# Side-chain swaps in a minibinder against a phasin family protein

Target, a phasin family protein: MTYSEQQLREANVNPATGLATDYLNLFNEAIMLFEMGMDMPDMAEELMDWQRRDYVSHFEKSGFEQKDVVVRAYQTAPDEVRAAFDDCCDKALDTFESSIQILLSSLETPVAHEELETRLAEMKELVTEMDSHIHGRVKPSETDAQSAVDALF

Starting binder, 91 residues: MRLELEDVVFLRRDDSELSAEERAEVRRAFRQFKARNAGAPSGLKYFVYERRDDGSVEFFFAAFRDDDPDKTWEEREREAREAAERYARRQ

Predicted structure:
């Protein structure tokens, strides 16, 4: 089934990439709780329920009315776009999962605040990178140079 | 270029060092915010934690839809924080 650009935009899917920013809500929630949890243990504990989910699983488990549109658009996205995005998401899922465990462990065994800030910054950079893929600002031949420059400044 | 406010929960407390009961209140507010926004399409969610000049602390949880492909995630987050702060100041 092929959807029009209007149908894609109504589902919050970028028509050029076939990707939806609503997946980033999984990560945005974690960033919010991580940042708050560095200073408020009760909020850090909310991350105990956070679970990694791949793109399709995220939407299939949601109550999102137009999830079929989002999943179909992803499945029909250009192969190189989807592959580059999936690689970025896998890195993000790994980093978020490990960083959340470090924050949760810090509730019993203190960790330097600077280390937590470094991890939070890395988490935000990964969300920025996923977002760039969703909005078509990353080309297959254009690699990591721009993101690395942004991270240094 | 469109930033739409979808939901906001706003809390103000009198003490910069929150008691255990006050922290539990913030946690309950967050859980309610999350439940209200379950399954809703939204582009950004964030929280504002701010110390005010009078020593009080403000929290709010806000959900925004953002469909501007020309802005970075950081730019959109900054704009969303500013919009939520304007909402809070009108309370």
């Amino acid at each position: 089934m092929t959807y029009s650009e209007q149908q894609l935009r109504e589902a919050n899917v970028n028509p050029a990439t076939g990707l939806a920013t609503d997946y980033l809500n999984l990560f945005n929630e974690a960033i919010m709780l991580f940042e708050m949890g560095m200073d408020m243990p009760d909020m850090a504990e909310e991350l105990m329920d956070w679970q990694r989910r791949d793109y399709v699983s995220h939407f299939e488990k949601s109550g999102f009315e137009q999830k079929d549109v989002v999943v179909r658009a992803y499945q029909t996205a250009p192969d190189e776009v989807r592959a580059a995005f999936d690689d970025c998401c896998d890195k993000a899922l790994d980093t978020f999962e490990s960083s959340i465990q470090i924050l949760l462990s810090s509730l019993e065994t203190p960790v330097a605040h600077e280390e937590l800030e470094t991890r939070l910054a890395e988490m935000k950079e990964l969300v920025t990178e996923m977002d760039s893929h969703i909005h078509g600002r990353v080309k297959p031949s254009e690699t990591d140079a721009q993101s690395a420059v942004d991270a240094l400044f | 270029m469109r930033l739409e406010l979808e939901d906001v929960v706003f809390l103000r407390r009198d003490d910069s060092e929150l008691s255990a009961e006050e922290r539990a209140e913030v946690r309950r507010a967050f859980r309610q915010f999350k439940a209200r926004n379950a399954g809703a399409p939204s582009g950004l969610k964030y929280f504002v934690y701010e110390r005010r000049d009078d020593g009080s602390v403000e929290f709010f949880f806000a959900a925004f839809r953002d469909d501007d492909p020309d802005k970075t995630w950081e730019e959109r987050e900054r704009e969303a924080r500013e919009a939520a702060e304007r909402y809070a100041r009108r309370q």

The site was largely helical, with a greasy patch (target Met32, Leu33, Met36, Met40 and Met43) bordered by acids (target Glu29, Asp42, Glu45 and Glu46). The binder's first helix and sheet lay against this region, while its second helix reached target Asn28, Val127 and Asp131. Nobody measured binding here, and all structures and outcomes came from computational prediction.

## 1. Pro41→Arg/Trp73→Arg

This mutant ranked about level with the starting design, which remained the current lead. Binder Pro41, in a loop, had only grazed the target, whereas Arg41 hydrogen-bonded to the backbone of target Glu10 and rested on Asp22. In the second helix, Arg73 kept the tryptophan's hydrogen bond to target Asn28 and its packing on Val127 and Asp131, but traded Ile31 and Lys124 for Thr128. Gains and losses may have cancelled.

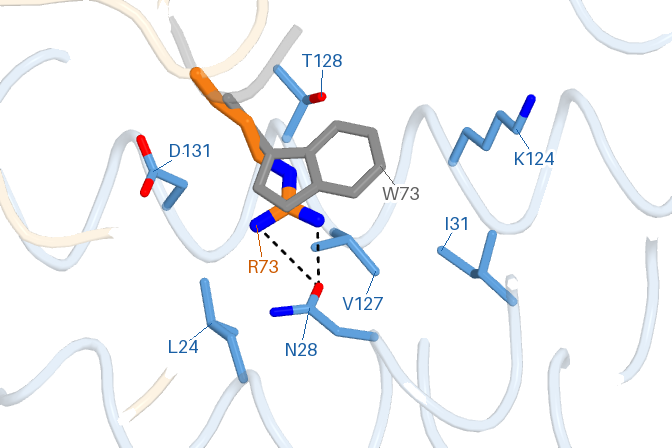
Trp73→Arg near target Asn28, Val127 and Asp131, with the old side chain gray, the new one orange and target residues blue. Dashes in these pictures mark polar contacts in a single prediction; the text counts only contacts that most of the models share.

## 2. Leu18→Ala/Ser42→Glu

Predicted affinity fell sharply, and the complex could not be modelled reliably. Binder Leu18 had packed on target Met40 from a loop, a contact alanine is probably too short to make. Binder Ser42, in another loop, had skimmed target Asp22 and Asn25, so glutamate there risked charge repulsion. Either swap could have been responsible.

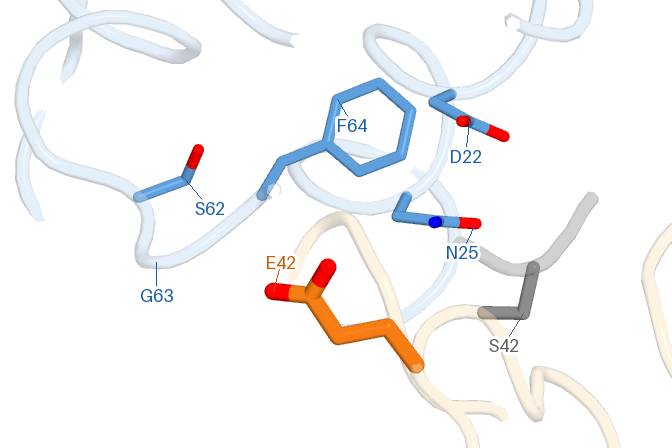
Ser42→Glu, overlaid on the earlier pose, near target Asp22, Asn25 and Phe64.

## 3. Phe47→Ala

The mutant ranked far lower than the current lead. From the second strand, binder Phe47 had pressed on target Met32 and Met36, whose flexible, sulfur-bearing side chains fit well around aromatic rings. Alanine hardly reached Met32, the binder shifted, and its Trp73 lost the hydrogen bond to target Asn28. This lone swap suggested that the patch needs bulk here.

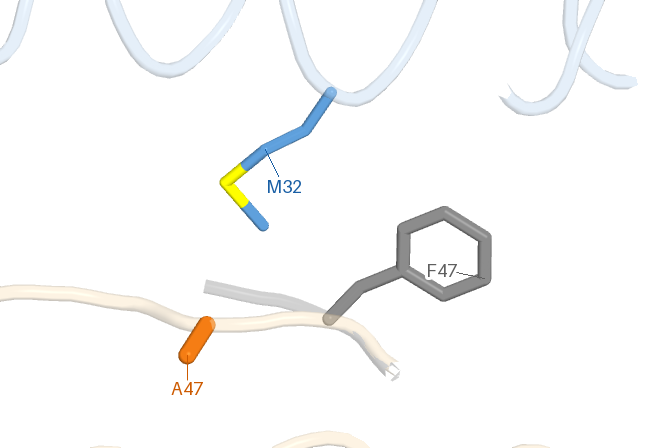
Phe47→Ala beside target Met32, with the old binder overlaid on the new pose.

## 4. Leu18→Ile/Tyr46→Met

The ranking was essentially unchanged, so neither swap was kept. Binder Ile18 covered target Met40 as leucine had, consistent with either branched hydrophobe serving. On the second strand, Tyr46 had brushed target Met32, and Met46 merely brushed target Asn28. The binder repositioned, bringing its Pro69 onto target Arg9, Asn12 and Val13 but taking its Phe47 off target Met36.

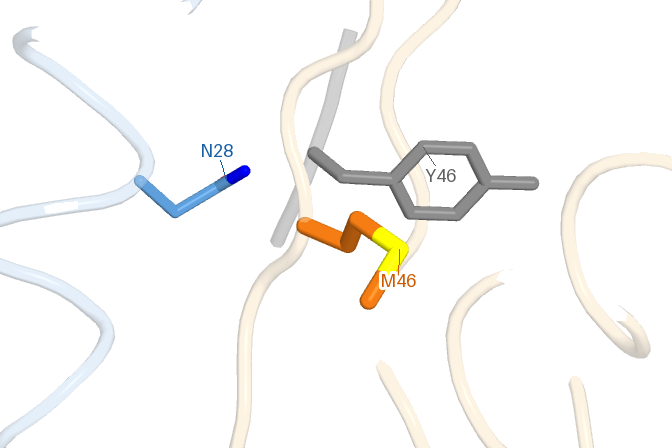
Tyr46→Met near target Asn28, with the old binder overlaid on the new pose.

## 5. Ala20→Tyr

This swap was predicted to weaken binding greatly, and no dependable pose emerged. Binder Ala20, in the first helix, had made no lasting contact with the target, so the contacts offered no explanation.

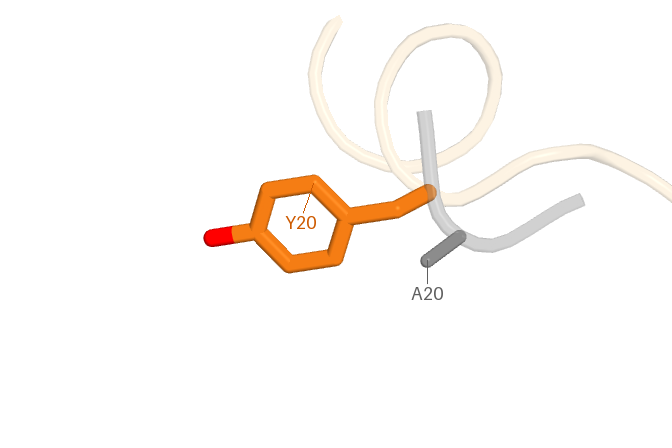
Ala20→Tyr, with no target residue near enough to draw.

## 6. Arg31→Tyr/Arg76→His

The pair underperformed badly in silico, leaving the binder's placement uncertain. Arg31, in the binder's first helix, had formed a salt bridge with target Glu46. Arg76, in its second, had formed one with target Asp131, though close to the like-charged Arg137. Tyrosine is neutral and histidine mostly so, making lost charge pairing a plausible cause that could not be assigned to either position.

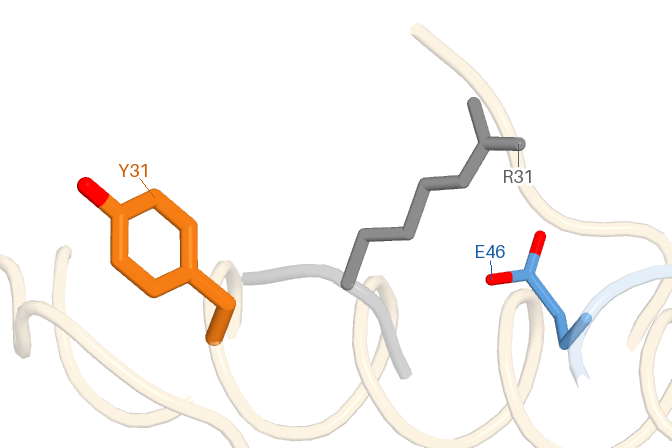
Arg31→Tyr, overlaid on the earlier pose, beside target Glu46.

## 7. Arg27→Leu/Thr72→Arg

Predicted affinity dropped steeply, with no trustworthy model of the complex. Binder Arg27, in the first helix, had lain against target Met43 while pairing with Glu45 and Glu46. Leucine could imitate its greasy stem but not its charge. Binder Thr72 had sat in a loop at the edge of target Asp131 and Arg137, where arginine might meet attraction or repulsion. The two effects could not be separated.

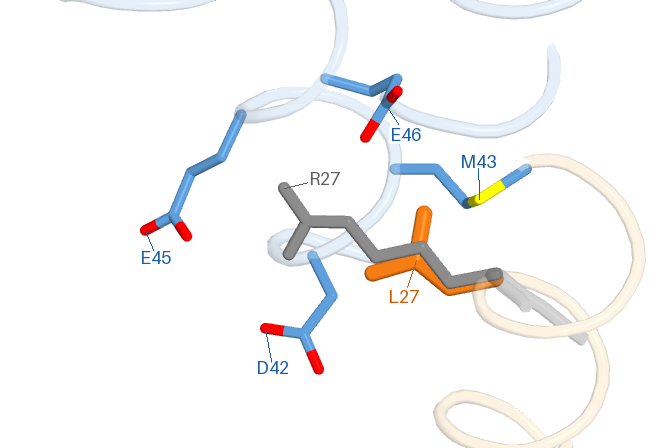
Arg27→Leu near target Asp42, Met43, Glu45 and Glu46.

## 8. Met1→Arg

The mutant outperformed the starting design in silico and became the current lead. Neither residue at the binder's N-terminus touched the target consistently. Elsewhere, binder Ser42 settled on target Phe64, and binder Lys45 gained packing and a backbone hydrogen bond with target Asn25. Meanwhile, binder Phe47 left target Met36, and binder Trp73 lost its hydrogen bond to target Asn28. Extra positive charge might suit this acidic target, but no direct contact explained the gain.

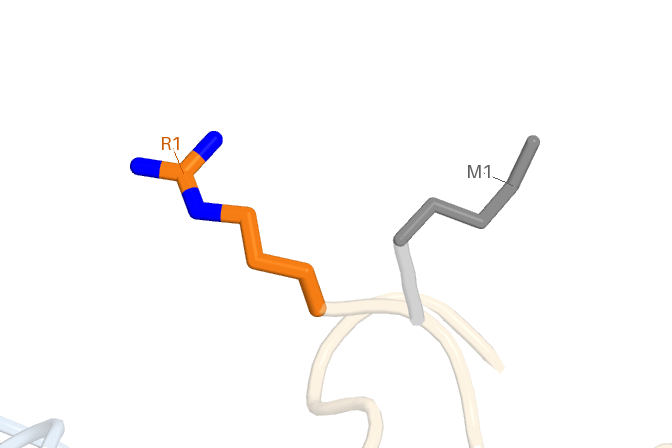
Met1→Arg, with the old binder overlaid on the new pose and no target residue near enough to draw.

## 9. Lys45→Met/Tyr49→Ile

These second-strand swaps ranked far below the current lead, which now carried Arg1. Binder Lys45 had made backbone hydrogen bonds with target Asn25 and Asn28, whereas Met45 lay on target Glu29 and Met32 in a shifted pose. Binder Tyr49 had spanned target Met32, Glu35, Met36, Asp39 and Met40, hydrogen-bonding to Asp39, while isoleucine retained only Met40. Binder Gly43 also lost its backbone bond to target Asn25. Disruption around that asparagine may have mattered, but neither swap was tested alone.

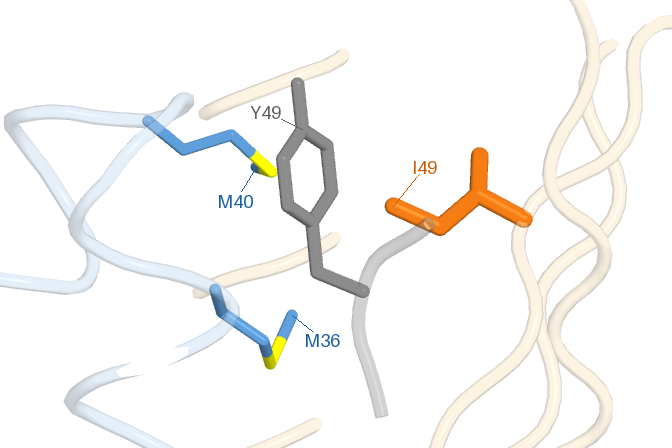
Tyr49→Ile near target Met36 and Met40, with the old binder overlaid on the new pose.

## 10. Leu44→His/Tyr49→Phe

This combination was predicted to weaken binding, and the current lead stood. On the binder's second strand, Leu44 had only skimmed target Asn25, while histidine hydrogen-bonded to target Thr21 and Asp22. Binder Phe49 preserved the tyrosine's packing but lacked the hydroxyl that had bonded to target Asp39. Binder Ser42 also came off target Phe64. The new hydrogen bonds did not bring a net gain, though the source of the cost was unclear.

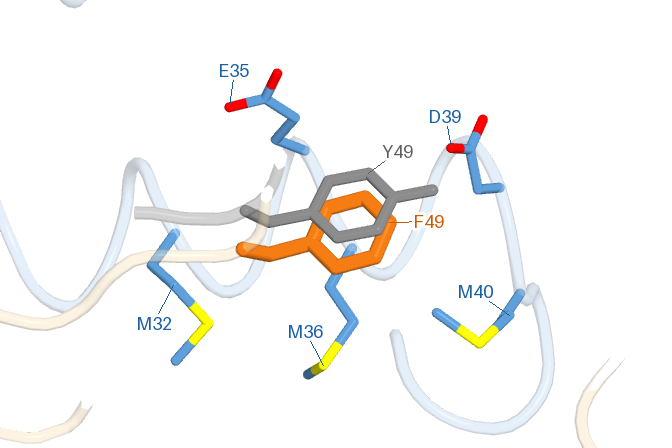
Tyr49→Phe against target Met32, Glu35, Met36, Asp39 and Met40.

## 11. Ala40→Pro/Tyr49→Ile

Predicted affinity rose, and both swaps joined Arg1 in the current lead. Binder Ala40 had hardly touched target Phe64, but proline packed against it, and neighbouring binder Pro41 gained a backbone hydrogen bond to target Asn25. Proline stacks well on aromatic rings and may also have stiffened this loop. Binder Ile49 gave up the hydrogen bond to target Asp39 but packed on Met36, Asp39 and Met40. Since Ile49 also appeared in mutant 9, its effect apparently depended on its partner, or the partners drove both results.

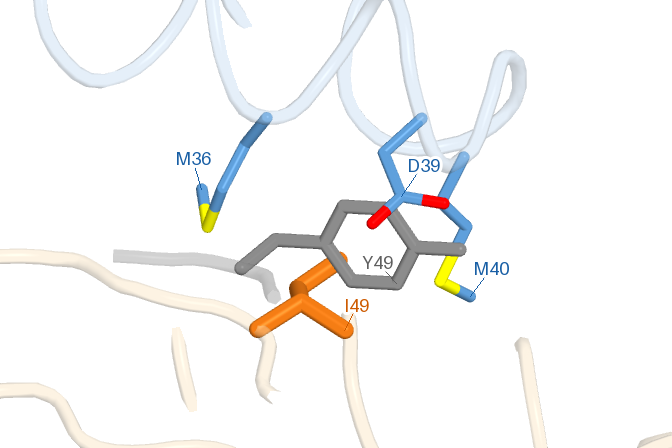
Tyr49→Ile near target Met36, Asp39 and Met40, with the old binder overlaid on the new pose.

## 12. Gly43→Trp

Against the updated lead, this mutant ranked much lower. Binder Trp43 retained the glycine's backbone hydrogen bond to target Asn25, but farther away, binder Leu18 and Ile49 both lost target Met40. Glycine allows backbone angles that other residues resist, so tryptophan may have strained the loop and altered how the binder sat.

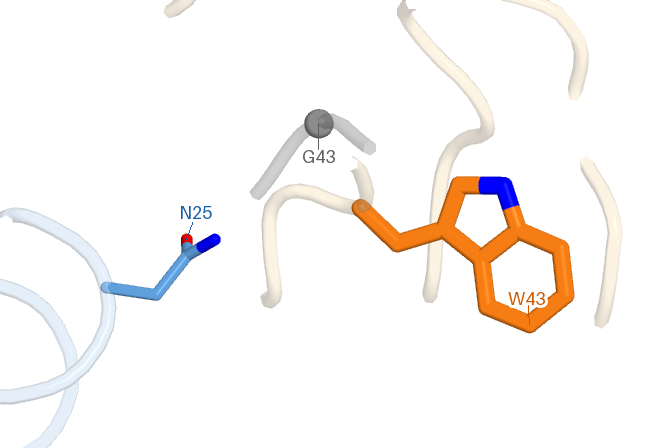
Gly43→Trp beside target Asn25.

## 13. Phe30→Tyr/Phe59→Val

A large fall in predicted affinity followed. In the binder's first helix, Tyr30 kept the phenylalanine's packing on target Leu33, Met43 and Glu46 and added a hydrogen bond to Glu29. On its third strand, Val59 no longer reached target Met40 as Phe59 had. Binder Arg23 also lost its salt bridge with target Asp42. Poorer methionine coverage was a possible cause, although mutant 1 had lost the Phe59 contact with no net penalty.

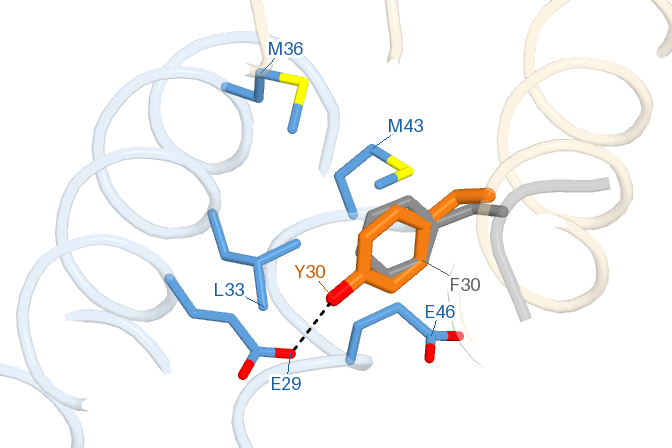
Phe30→Tyr among target Glu29, Leu33, Met36, Met43 and Glu46.

## 14. Arg31→Glu

The charge reversal was predicted to weaken binding severely. The salt bridge from binder Arg31 to target Glu46 gave way to acid facing acid. The pose moved, separating binder Arg27 from target Glu45 and binder Phe30 from target Met43. Together with mutant 6, this pointed to a need for positive charge at position 31.

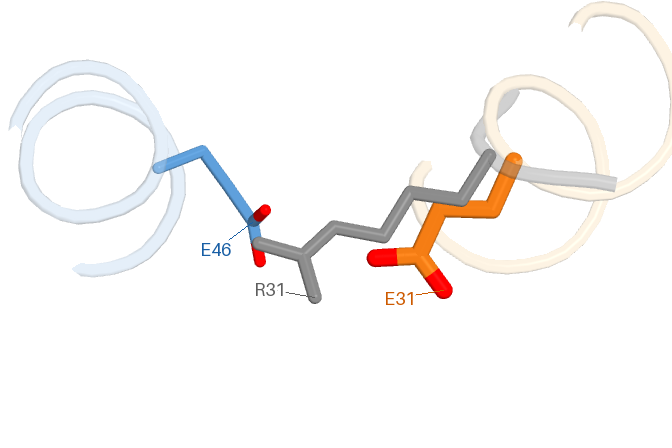
Arg31→Glu beside target Glu46, with the old binder overlaid on the new pose.

## 15. Glu25→Arg

This mutant fell far short of the current lead in silico. Position 25, in the binder's first helix, made no sustained target contact with either side chain. Even so, binder Phe47 lost target Met36, and binder Ile49 lost target Met40. The cause was unclear, but adding positive charge was evidently no general recipe.

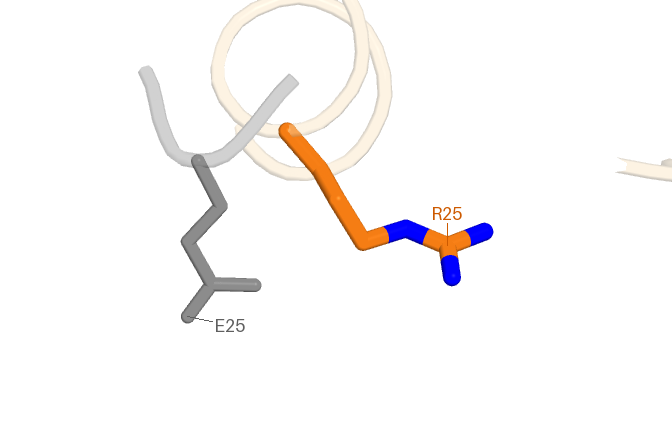
Glu25→Arg, with no target residue near enough to draw.

## What the predictions favor

The best design was mutant 11, carrying Met1→Arg/Ala40→Pro/Tyr49→Ile. It ranked far higher than the start and had a confidently modelled interface.

Final binder: RRLELEDVVFLRRDDSELSAEERAEVRRAFRQFKARNAGPPSGLKYFVIERRDDGSVEFFFAAFRDDDPDKTWEEREREAREAAERYARRQ

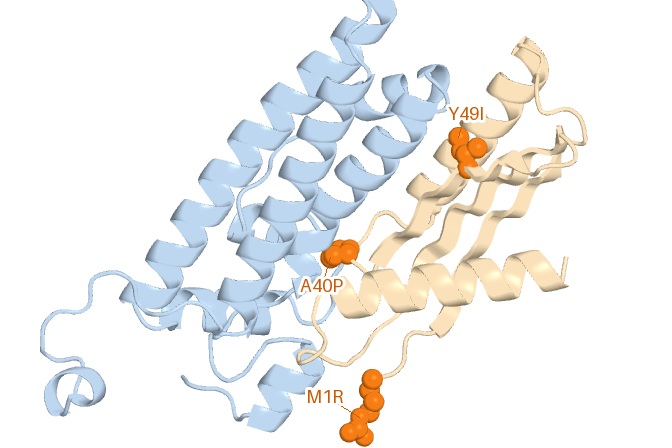
The final complex, with the target pale blue, the binder pale orange and side chains changed from the start as orange spheres.

The predictions favored hydrophobic cover over the target's methionine patch, supplied by binder Leu18, Phe30, Phe47, Ile49 and Phe59. Bulk at 47 had the clearest support, while 18 appeared to accept isoleucine. Around the patch, they favored basic side chains: binder Arg23 for target Asp42, Arg27 for Glu45 and Glu46, Arg31 for Glu46, Lys34 for Glu29 and Arg51 for Asp39. Of these, only position 31 was tested alone.

The preferred binder loop placed Pro40 on target Phe64 and kept glycine at 43, with backbone bonds from this stretch to target Asn25 and Asn28. Binder residues 69 to 71 bonded through backbone to target His135, and binder Trp73 lay on target Val127 and Asp131, where arginine also seemed tolerable.

The predictions argued against shrinking binder Phe47, putting an acid opposite target Glu46, or replacing binder Gly43 with a bulky residue. They also warned against treating positions outside the interface as free, since binder Arg1 helped while Tyr20 and Arg25 were costly.